Substitutions in an antibody Fv against a PemK-like, MazF-like toxin

The starting design was an Fv set against a PemK-like, MazF-like toxin from a type II toxin-antitoxin system of Haloferacales. All structures and binding effects here were computed, and none was measured.

Target: MLLEQGAIIWAVDPFKDNGEGRPWLVIGNSEAPFHGEQYICLALTSKTYHDEALPLREDDYDDAPLSMQSHIMPWSVATIERKDIERYVTAVGRHPLEKALERLGRYIDIDD

Starting design: VH: QVQLLESGAELARPGASVKLSCKASGYTFTKYSMQWVRQRPGQGLEWIGAIIIFSGDARYSQKFKGKATLTADTSSSTASMQLSSLASEDSAVYYCARDSEPIAYWGQGTSVTVSS VL: DIQMTQSPSSLSASLGGKVTITCKANQDIDGQLAWYQHKPGKGPRLLIYYGSKLESGISSRFSGSGSGRDYSFSISNLEPEDAATYYCLQSIKLPLTFGGGTKLEIK

Structure prediction before any mutation:
């Protein structure tokens, strides 16, 4: 079975070469090429964040909230390979997913 | 409330296999990984492996590759670990734990005794 | 793999006293460290997570501190029920690794 949109996973950070993991939000859907072997994700952070980061509130989670106050970074996109996913730790509902996708869409619209 | 109910104690002979179970309740079973840990008599806690319940993907400590096999049955909300080719050094208490970061919810443990 | 070196391996202390246990990682683990209490016949009990955060329902007599590679755990105003074995655990990457444990006796 494949991870659904809104899953929060702990996976190897592709921008580091030391095997360190970090949390990611799965945003990719089943229409993406290689879906299931790769997932389109946004990074999460519990540390210092930019004003454009989106806070997650307790009612944004489908189940247990993350214990640390976390933010979605809608500009921090990566494709995460299934083999690099170490842990599945919770999920978010539709609302935070919609907000994140709307914000990302603003950043990648075609300039006039 | 989250609960993990582990199966009962096992007494086995060398060379046999056992399957330990961990029945989960009080949360959405498929939205978490399950961790497995053991403690041999007089020793500390050792990580065995983890399973991503939804996909069935498992990761193993190198020491336990070929020894432990992790599976899950989503219809019964049960994670399982099979231990094969049992030897005396496999005698230990085995724990399951739900991985919700942090790893806060643990079973009580299943004792496995391997004796001739 | 990340090695966790926990000290001391055992210690004995008096009621009402304070103890401190340390864990050192062989690489930076960015605060992804938890402390557990373990008693025979029971599953491990989470006390401290993310290096210093107190788990819900856990007494404030327990505390944690540290960053990078070096972490400390303390119990103040020791009570008889604090007799247990204590472990640190890093969770920054797989394989998950525990410290060797510290057996605390209350005399």
């Amino acid at each position: 079975m494949l991870l659904e949109q809104g899953a929060i996973i702990w996976a190897v950070d592709p921008f580091k070469d030391n095997g360190e993991g970090r949390p990611w939000l799965v945003i990719g859907n089943s229409e993406a090429p290689f879906h299931g072997e790769q997932y389109i994700c946004l990074a999460l952070t519990s540390k210092t964040y930019h004003d454009e980061a989106l806070p997650l509130r307790e009612d944004d989670y489908d189940d247990a909230p993350l214990s640390m106050q976390s933010h979605i970074m809608p500009w921090s996109v990566a494709t995460i390979e299934r083999k690099d996913i170490e842990r599945y730790v919770t999920a978010v509902g539709r609302h935070p997913l919609e907000k994140a996708l709307e914000r990302l869409g603003r950043y990648i619209d075609i300039d006039d | 409330q989250v609960q993990l109910l582990e199966s009962g104690a096992e007494l086995a002979r060398p060379g046999a296999s056992v399957k330990l179970s961990c029945k989960a309740s009080g949360y959405t079973f498929t939205k978490y990984s399950m961790q497995w840990v053991r403690q041999r008599p007089g020793q500390g806690l050792e990580w065995i492996g983890a399973i991503i319940i939804f996909s069935g993907d498992a990761r193993y400590s190198q020491k336990f590759k070929g020894k432990a096999t992790l599976t899950a049955d989503t219809s019964s909300s049960t994670a399982s670990m099979q231990l094969s080719s049992l030897a005396s050094e496999d005698s230990a208490v085995y724990y399951c734990a739900r991985d919700s970061e942090p790893i806060a919810y643990w079973g009580q443990g299943t004792s496995v005794t391997v004796s001739s | 793999d990340i090695q966790m070196t926990q000290s001391p391996s055992s210690l004995s202390a008096s009621l009402g006293g304070k103890v401190t246990i340390t864990c050192k990682a062989n690489q930076d683990i960015d605060g992804q460290l938890a402390w557990y209490q373990h008693k025979p016949g029971k599953g491990p009990r989470l006390l401290i997570y993310y290096g210093s955060k107190l788990e819900s329902g856990i007494s404030s007599r327990f505390s944690g501190s540290g960053s990078g590679r070096d972490y400390s755990f303390s119990i103040s105003n020791l009570e008889p029920e604090d007799a247990a074995t204590y472990y640190c655990l890093q969770s920054i990457k797989l394989p998950l690794t525990f410290g060797g444990g510290t057996k605390l006796e209350i005399k």

Numbering is sequential along each chain; binder residues are marked heavy or light, and all others are the target's. The heavy CDRs lay along R82 to V89 and reached D63, with heavy D99 and E101 both pairing with R87. Light CDR-L3 met W10, N18 to G21 and E86, while light CDR-L2 covered M68.

Round 1. Heavy S100G and light L96Y replaced a serine that grazed V89 and a leucine with no stable contact. The interaction was predicted to be severely undermined. Both new residues hydrogen-bonded to R87, but heavy T28 and K31 lost their bonds to D63 and D62, so the added contacts may have cost the fit elsewhere.

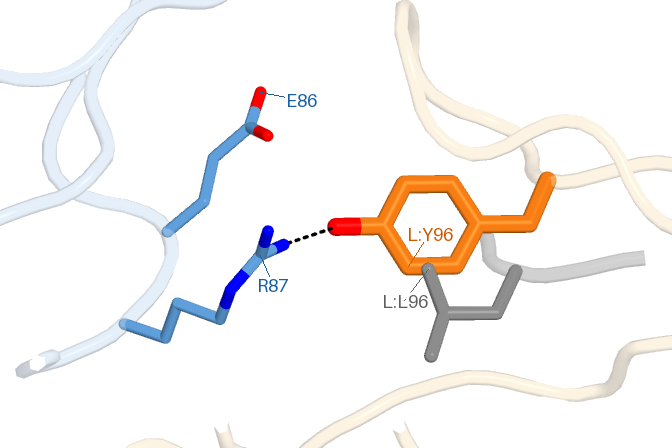
Light L96Y near target E86 and R87, with the old side chain gray, the new one orange and target residues blue. Throughout, dashed lines are the polar contacts of just the one model drawn; the text goes by what most predictions agree on, which may be fewer bonds.

Round 2. Heavy Y32V removed a ring that hydrogen-bonded to D63 and A64 and packed against V89 and T90; light I92N altered a residue whose backbone bonded to W10 and G21. Introducing the pair lowered predicted affinity. The valine scarcely reached the target and the asparagine kept only packing on E20; either loss could have mattered.

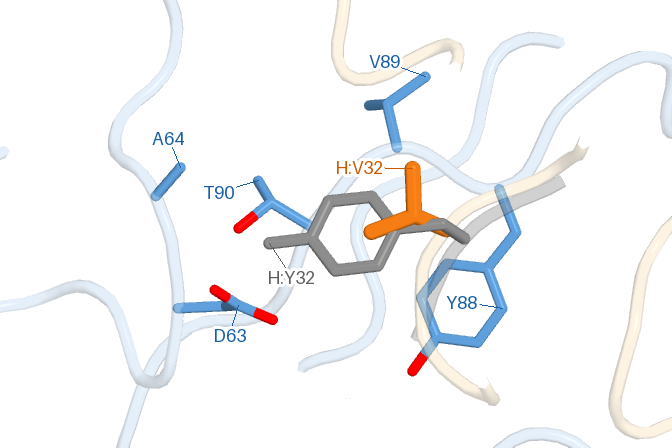
Heavy Y32V with target D63, A64 and Y88 to T90.

Round 3. Heavy Y32V was paired with heavy D99E, at a salt bridge to R87. The variant was expected to bind about as well as the current lead, still the starting design. The glutamate kept the bridge and added packing on V89. Unless that compensated for the missing ring, light I92N was the likelier liability in round 2.

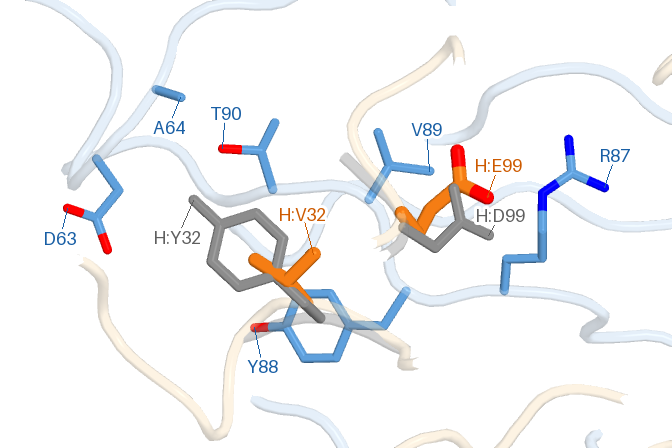
Heavy Y32V and D99E with target D63, A64 and R87 to T90.

Round 4. Light Y49L changed a framework residue lying against S67 and M68, and light L94R one that packed on E86 and bonded to it through the backbone. Predicted binding improved, and this became the current lead. The leucine only brushed S67, but the arginine formed a salt bridge with E86, a plausible source of the gain. Heavy S33 also picked up the E86 backbone.

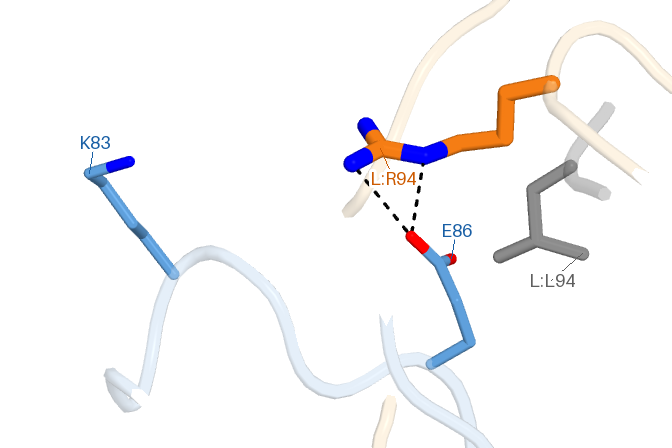
Light L94R beside target K83 and E86.

Round 5. Heavy R59L replaced an arginine bonded to the backbones of R82, K83 and I85; heavy E101S shortened a residue engaging L66, S67 and R87. A large impairment of binding was predicted. No reliable pose emerged. Leucine's side chain cannot donate hydrogen bonds to carbonyls and serine has little reach, so either could have been responsible.

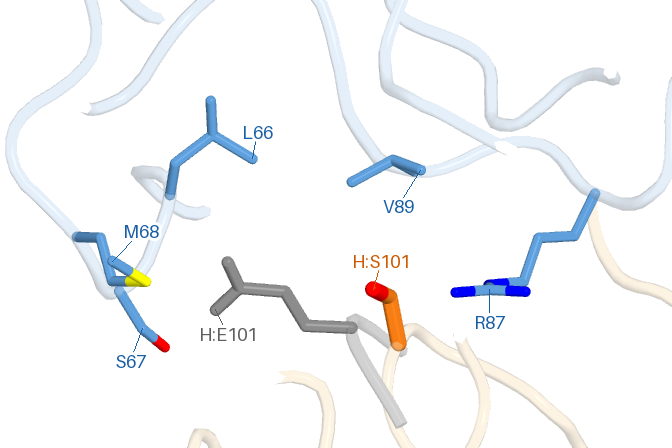
Heavy E101S with target L66 to M68, R87 and V89.

Round 6. Light D30N and R94S neutralized the salt-bridge partners of K47 and E86. Relative to the current lead, the model had this variant binding worse. Both new residues made only glancing contact, suggesting that at least one charge pair was useful.

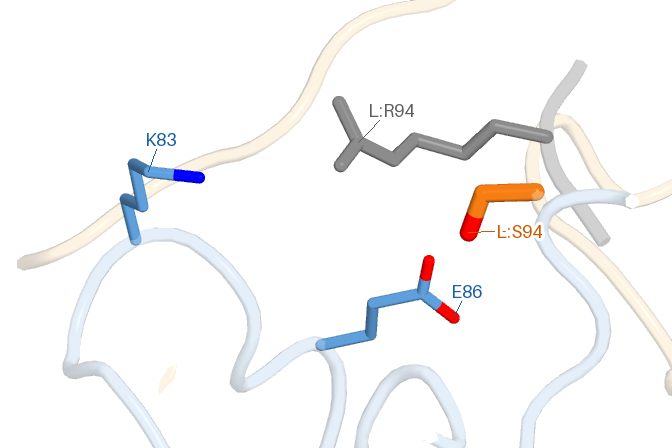
Light R94S beside target K83 and E86.

Round 7. Heavy I52L altered a residue packed against E86, and heavy S100G one whose backbone now bonded to R87. The modelled interaction was reinforced, and both were carried forward. The leucine extended its packing to I85, while the glycine kept the bond and may have eased the loop's turn. This pointed toward light L96Y as the problem in round 1, although the background differed.

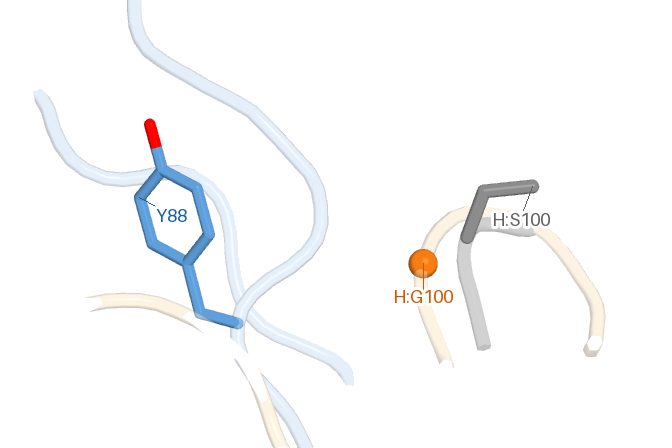
Heavy S100G near target Y88.

Round 8. Heavy S55Q lengthened a residue bonded through its backbone to R82, and light R94Y replaced the arginine paired with E86. Predicted affinity fell sharply. The glutamine bonded to the K83 and I85 backbones, and the tyrosine merely packed on E86. Heavy Y32, S33 and L52 each lost a contact, hinting at a poorer overall fit.

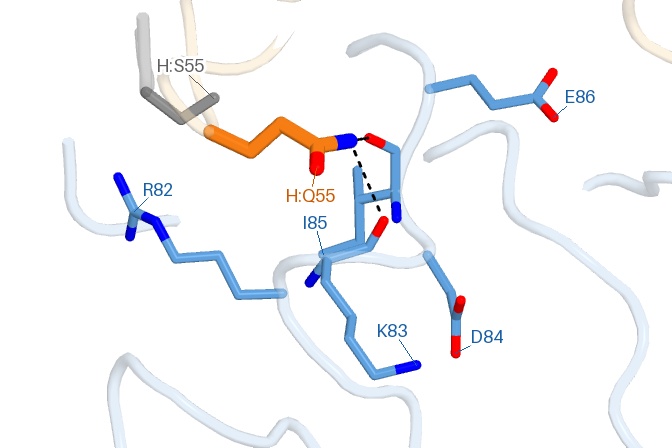
Heavy S55Q with target R82 to E86, the old binder laid onto the new pose.

Round 9. Heavy P102V changed a residue without lasting target contact, and light K53I one resting on S67. The variant was expected to bind more tightly and became the current lead. The isoleucine packed against both S67 and M68, plausibly suiting methionine better than a charged lysine had. The valine still made no stable contact, though an effect on loop shape remained possible.

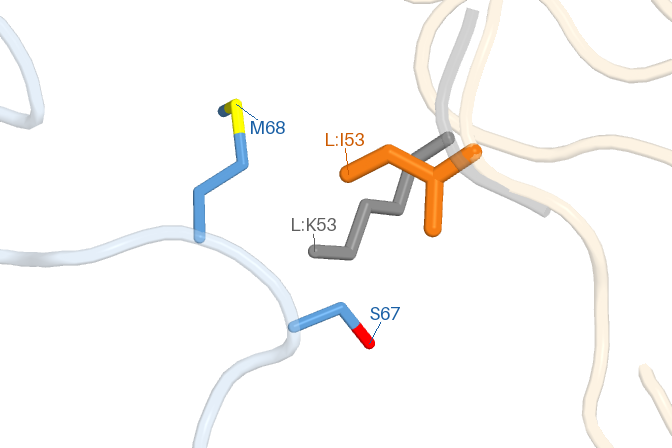
Light K53I against target S67 and M68.

Round 10. Heavy Y32V removed contacts with D63 and Y88, and heavy S55W enlarged the residue bonded to R82. Computed binding persisted essentially unchanged, so the current lead stayed. The tryptophan bonded to the M1 backbone and packed against L3, Y39, R82 and I85. Those gains may have been offset as the valine lost touch and heavy F54 and R59 each lost a hydrogen bond.

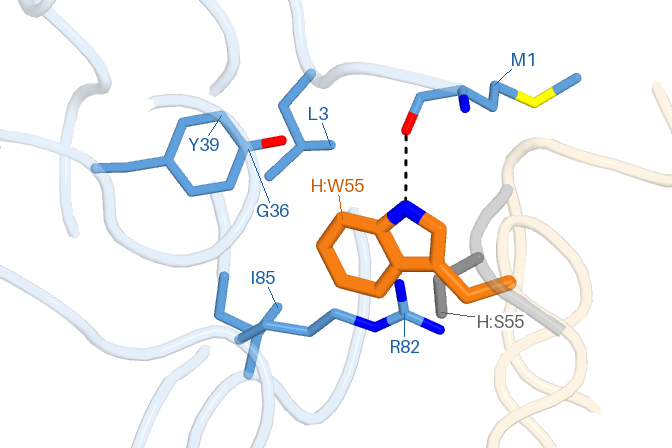
Heavy S55W among target M1, L3, Y39, R82 and I85.

Round 11. Heavy L52I and light L49Y restored starting residues where leucines had packed on I85 and E86 and grazed S67, respectively. The predicted effect on binding was a wash. The isoleucine lost I85, while the tyrosine hydrogen-bonded to S67. Barring cancellation, the earlier gains owed more to heavy S100G and light L94R.

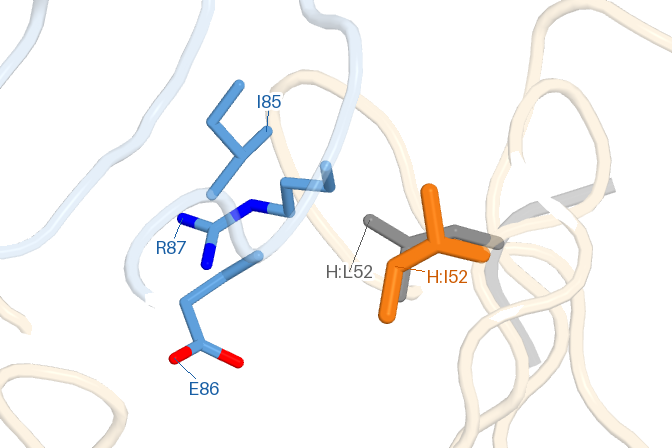
Heavy L52I with target I85, E86 and R87.

Round 12. Heavy Y32F removed the hydroxyl bonded to D63, and light R94S the charge facing E86. Relative to the current lead, binding was predicted to be about the same. The phenylalanine retained Y88 and the serine hydrogen-bonded to E86. That salt bridge thus seemed dispensable here, casting suspicion on light D30N in round 6.

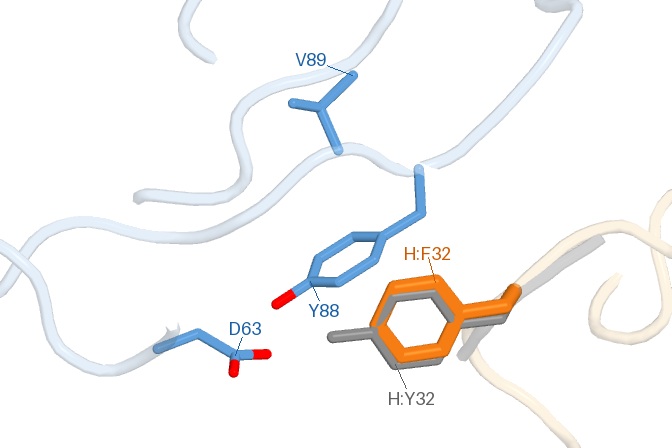
Heavy Y32F with target D63, Y88 and V89.

Round 13. Heavy S33R replaced a small residue bonded to the E86 backbone, and light Y50D a ring lying over S67 and M68. The modelled interaction was badly undermined, with no dependable pose. The arginine may have been too bulky and too close in charge to R87, or the aspartate a poor cover for methionine.

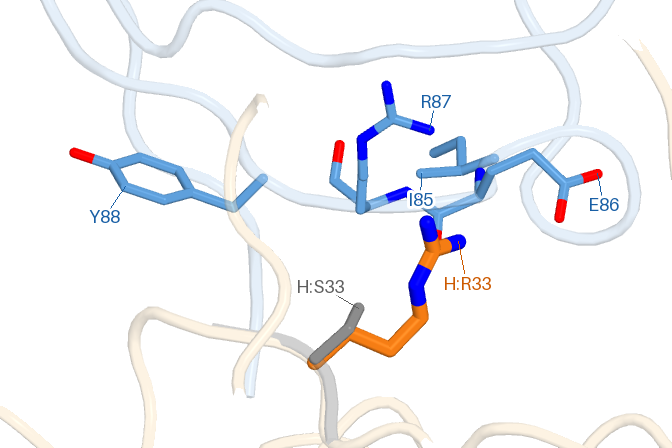
Heavy S33R with target I85 to Y88, the variant laid onto the earlier design's pose.

Round 14. Heavy E101R reversed the charge of a residue packed on L66 and bonded to the side chain and backbone of S67; light S91A trimmed one skimming W10 and R87. The pair lowered predicted affinity. The alanine's contacts were unchanged, whereas the arginine kept only its bond to the S67 side chain, making it the likelier cause.

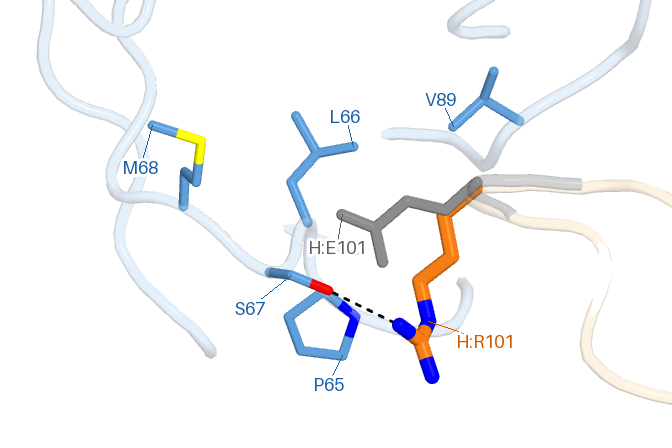
Heavy E101R with target P65 to M68 and V89.

Round 15. Heavy Y32F, at the D63 contact, was combined with heavy E101Q, at L66 and S67. The variant was expected to match the current lead. The phenylalanine stayed on Y88, and the glutamine preserved the L66 packing and the S67 bonds, suggesting that shape and hydrogen bonding mattered more than charge. Heavy D99 lost its bridge to R87 without evident cost.

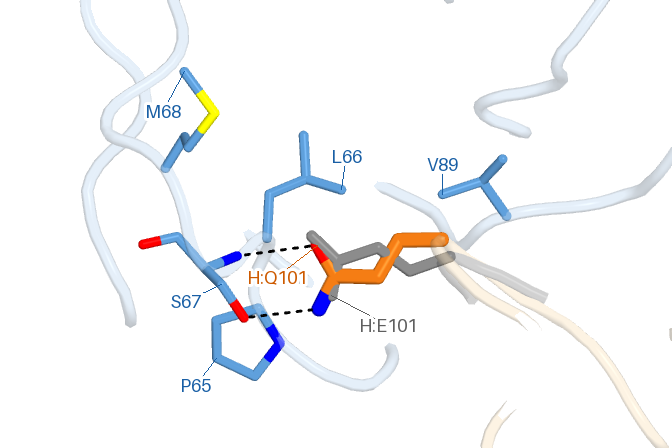
Heavy E101Q with target P65 to M68 and V89.

Round 16. Heavy S55L and light R94Y changed the residues bonded to R82 and E86. Predicted binding held about level. The leucine kept the backbone bond and added packing on I85, while the tyrosine packed on and hydrogen-bonded to E86. Since tyrosine was tolerated here, round 8 probably reflected heavy S55Q or that particular pairing.

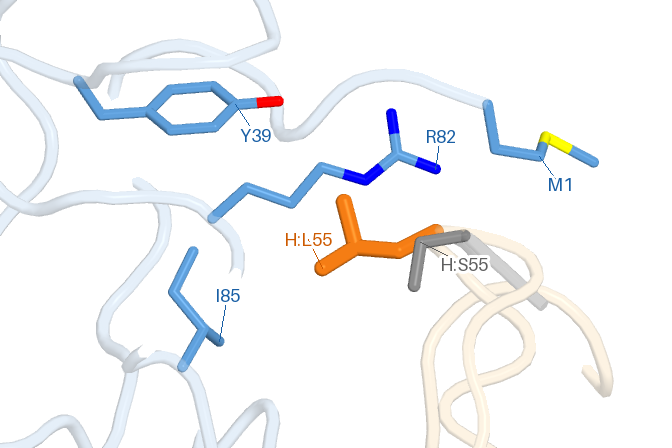
Heavy S55L among target M1, Y39, R82 and I85.

Round 17. Heavy Y32P removed the ring touching D63 and Y88, and light I92L reshaped a residue packed on W10 and E20 and bonded to G21. The computed effect was again a wash. The proline barely reached Y88. The leucine lost W10 but kept E20 and the G21 backbone bond, which asparagine had lost, perhaps explaining its tolerance.

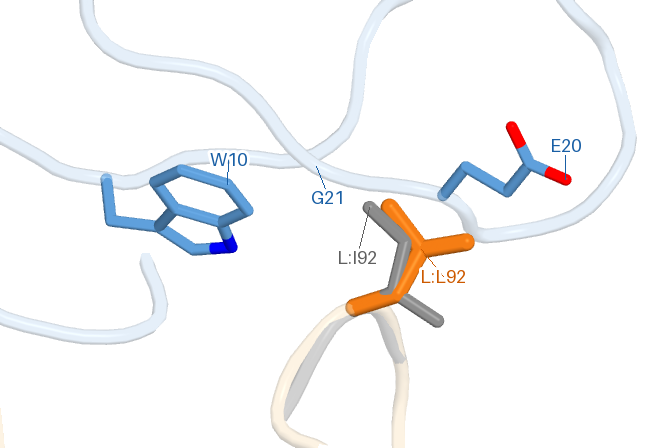
Light I92L with target W10, E20 and G21.

The best design was that of round 9, carrying heavy I52L, S100G and P102V and light Y49L, K53I and L94R. It was predicted to bind far better than the start, with a confidently modelled interface.

Final design: VH: QVQLLESGAELARPGASVKLSCKASGYTFTKYSMQWVRQRPGQGLEWIGAILIFSGDARYSQKFKGKATLTADTSSSTASMQLSSLASEDSAVYYCARDGEVIAYWGQGTSVTVSS VL: DIQMTQSPSSLSASLGGKVTITCKANQDIDGQLAWYQHKPGKGPRLLILYGSILESGISSRFSGSGSGRDYSFSISNLEPEDAATYYCLQSIKRPLTFGGGTKLEIK

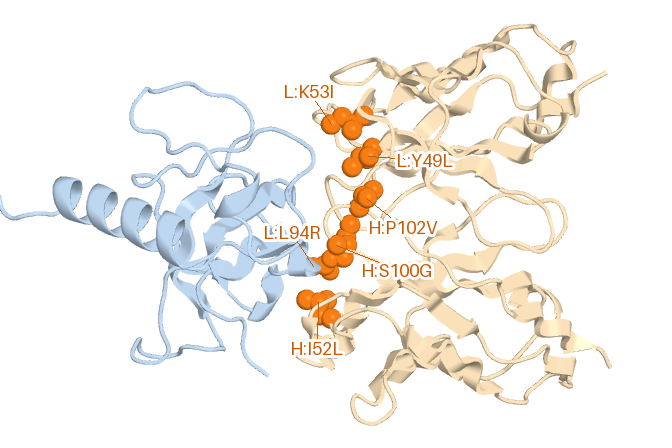
The final complex, target pale blue and binder pale orange, with side chains that differ from the start as orange spheres.

The predictions favor a binder that follows the target's R82 to Y88 stretch, with a small residue at heavy 33, an aliphatic one at heavy 52, arginine at heavy 59 for the backbone carbonyls, acids at heavy 57 and 99 facing R82 and R87, and glycine at heavy 100. Around L66 to M68, they favor glutamate or glutamine at heavy 101, an aromatic ring at light 50 and a hydrophobic side chain at light 53. Light 30 appears best left acidic for K47, and light 92 aliphatic beside E20 and G21. Arginine at light 94 suits E86, though serine and tyrosine were tolerated when they hydrogen-bonded to it. Heavy 32 was permissive.

The predictions argue against heavy S33R, S55Q, R59L, E101S and E101R and light D30N, Y50D, I92N and L96Y. Each was tested alongside another substitution, so individual blame remains an inference.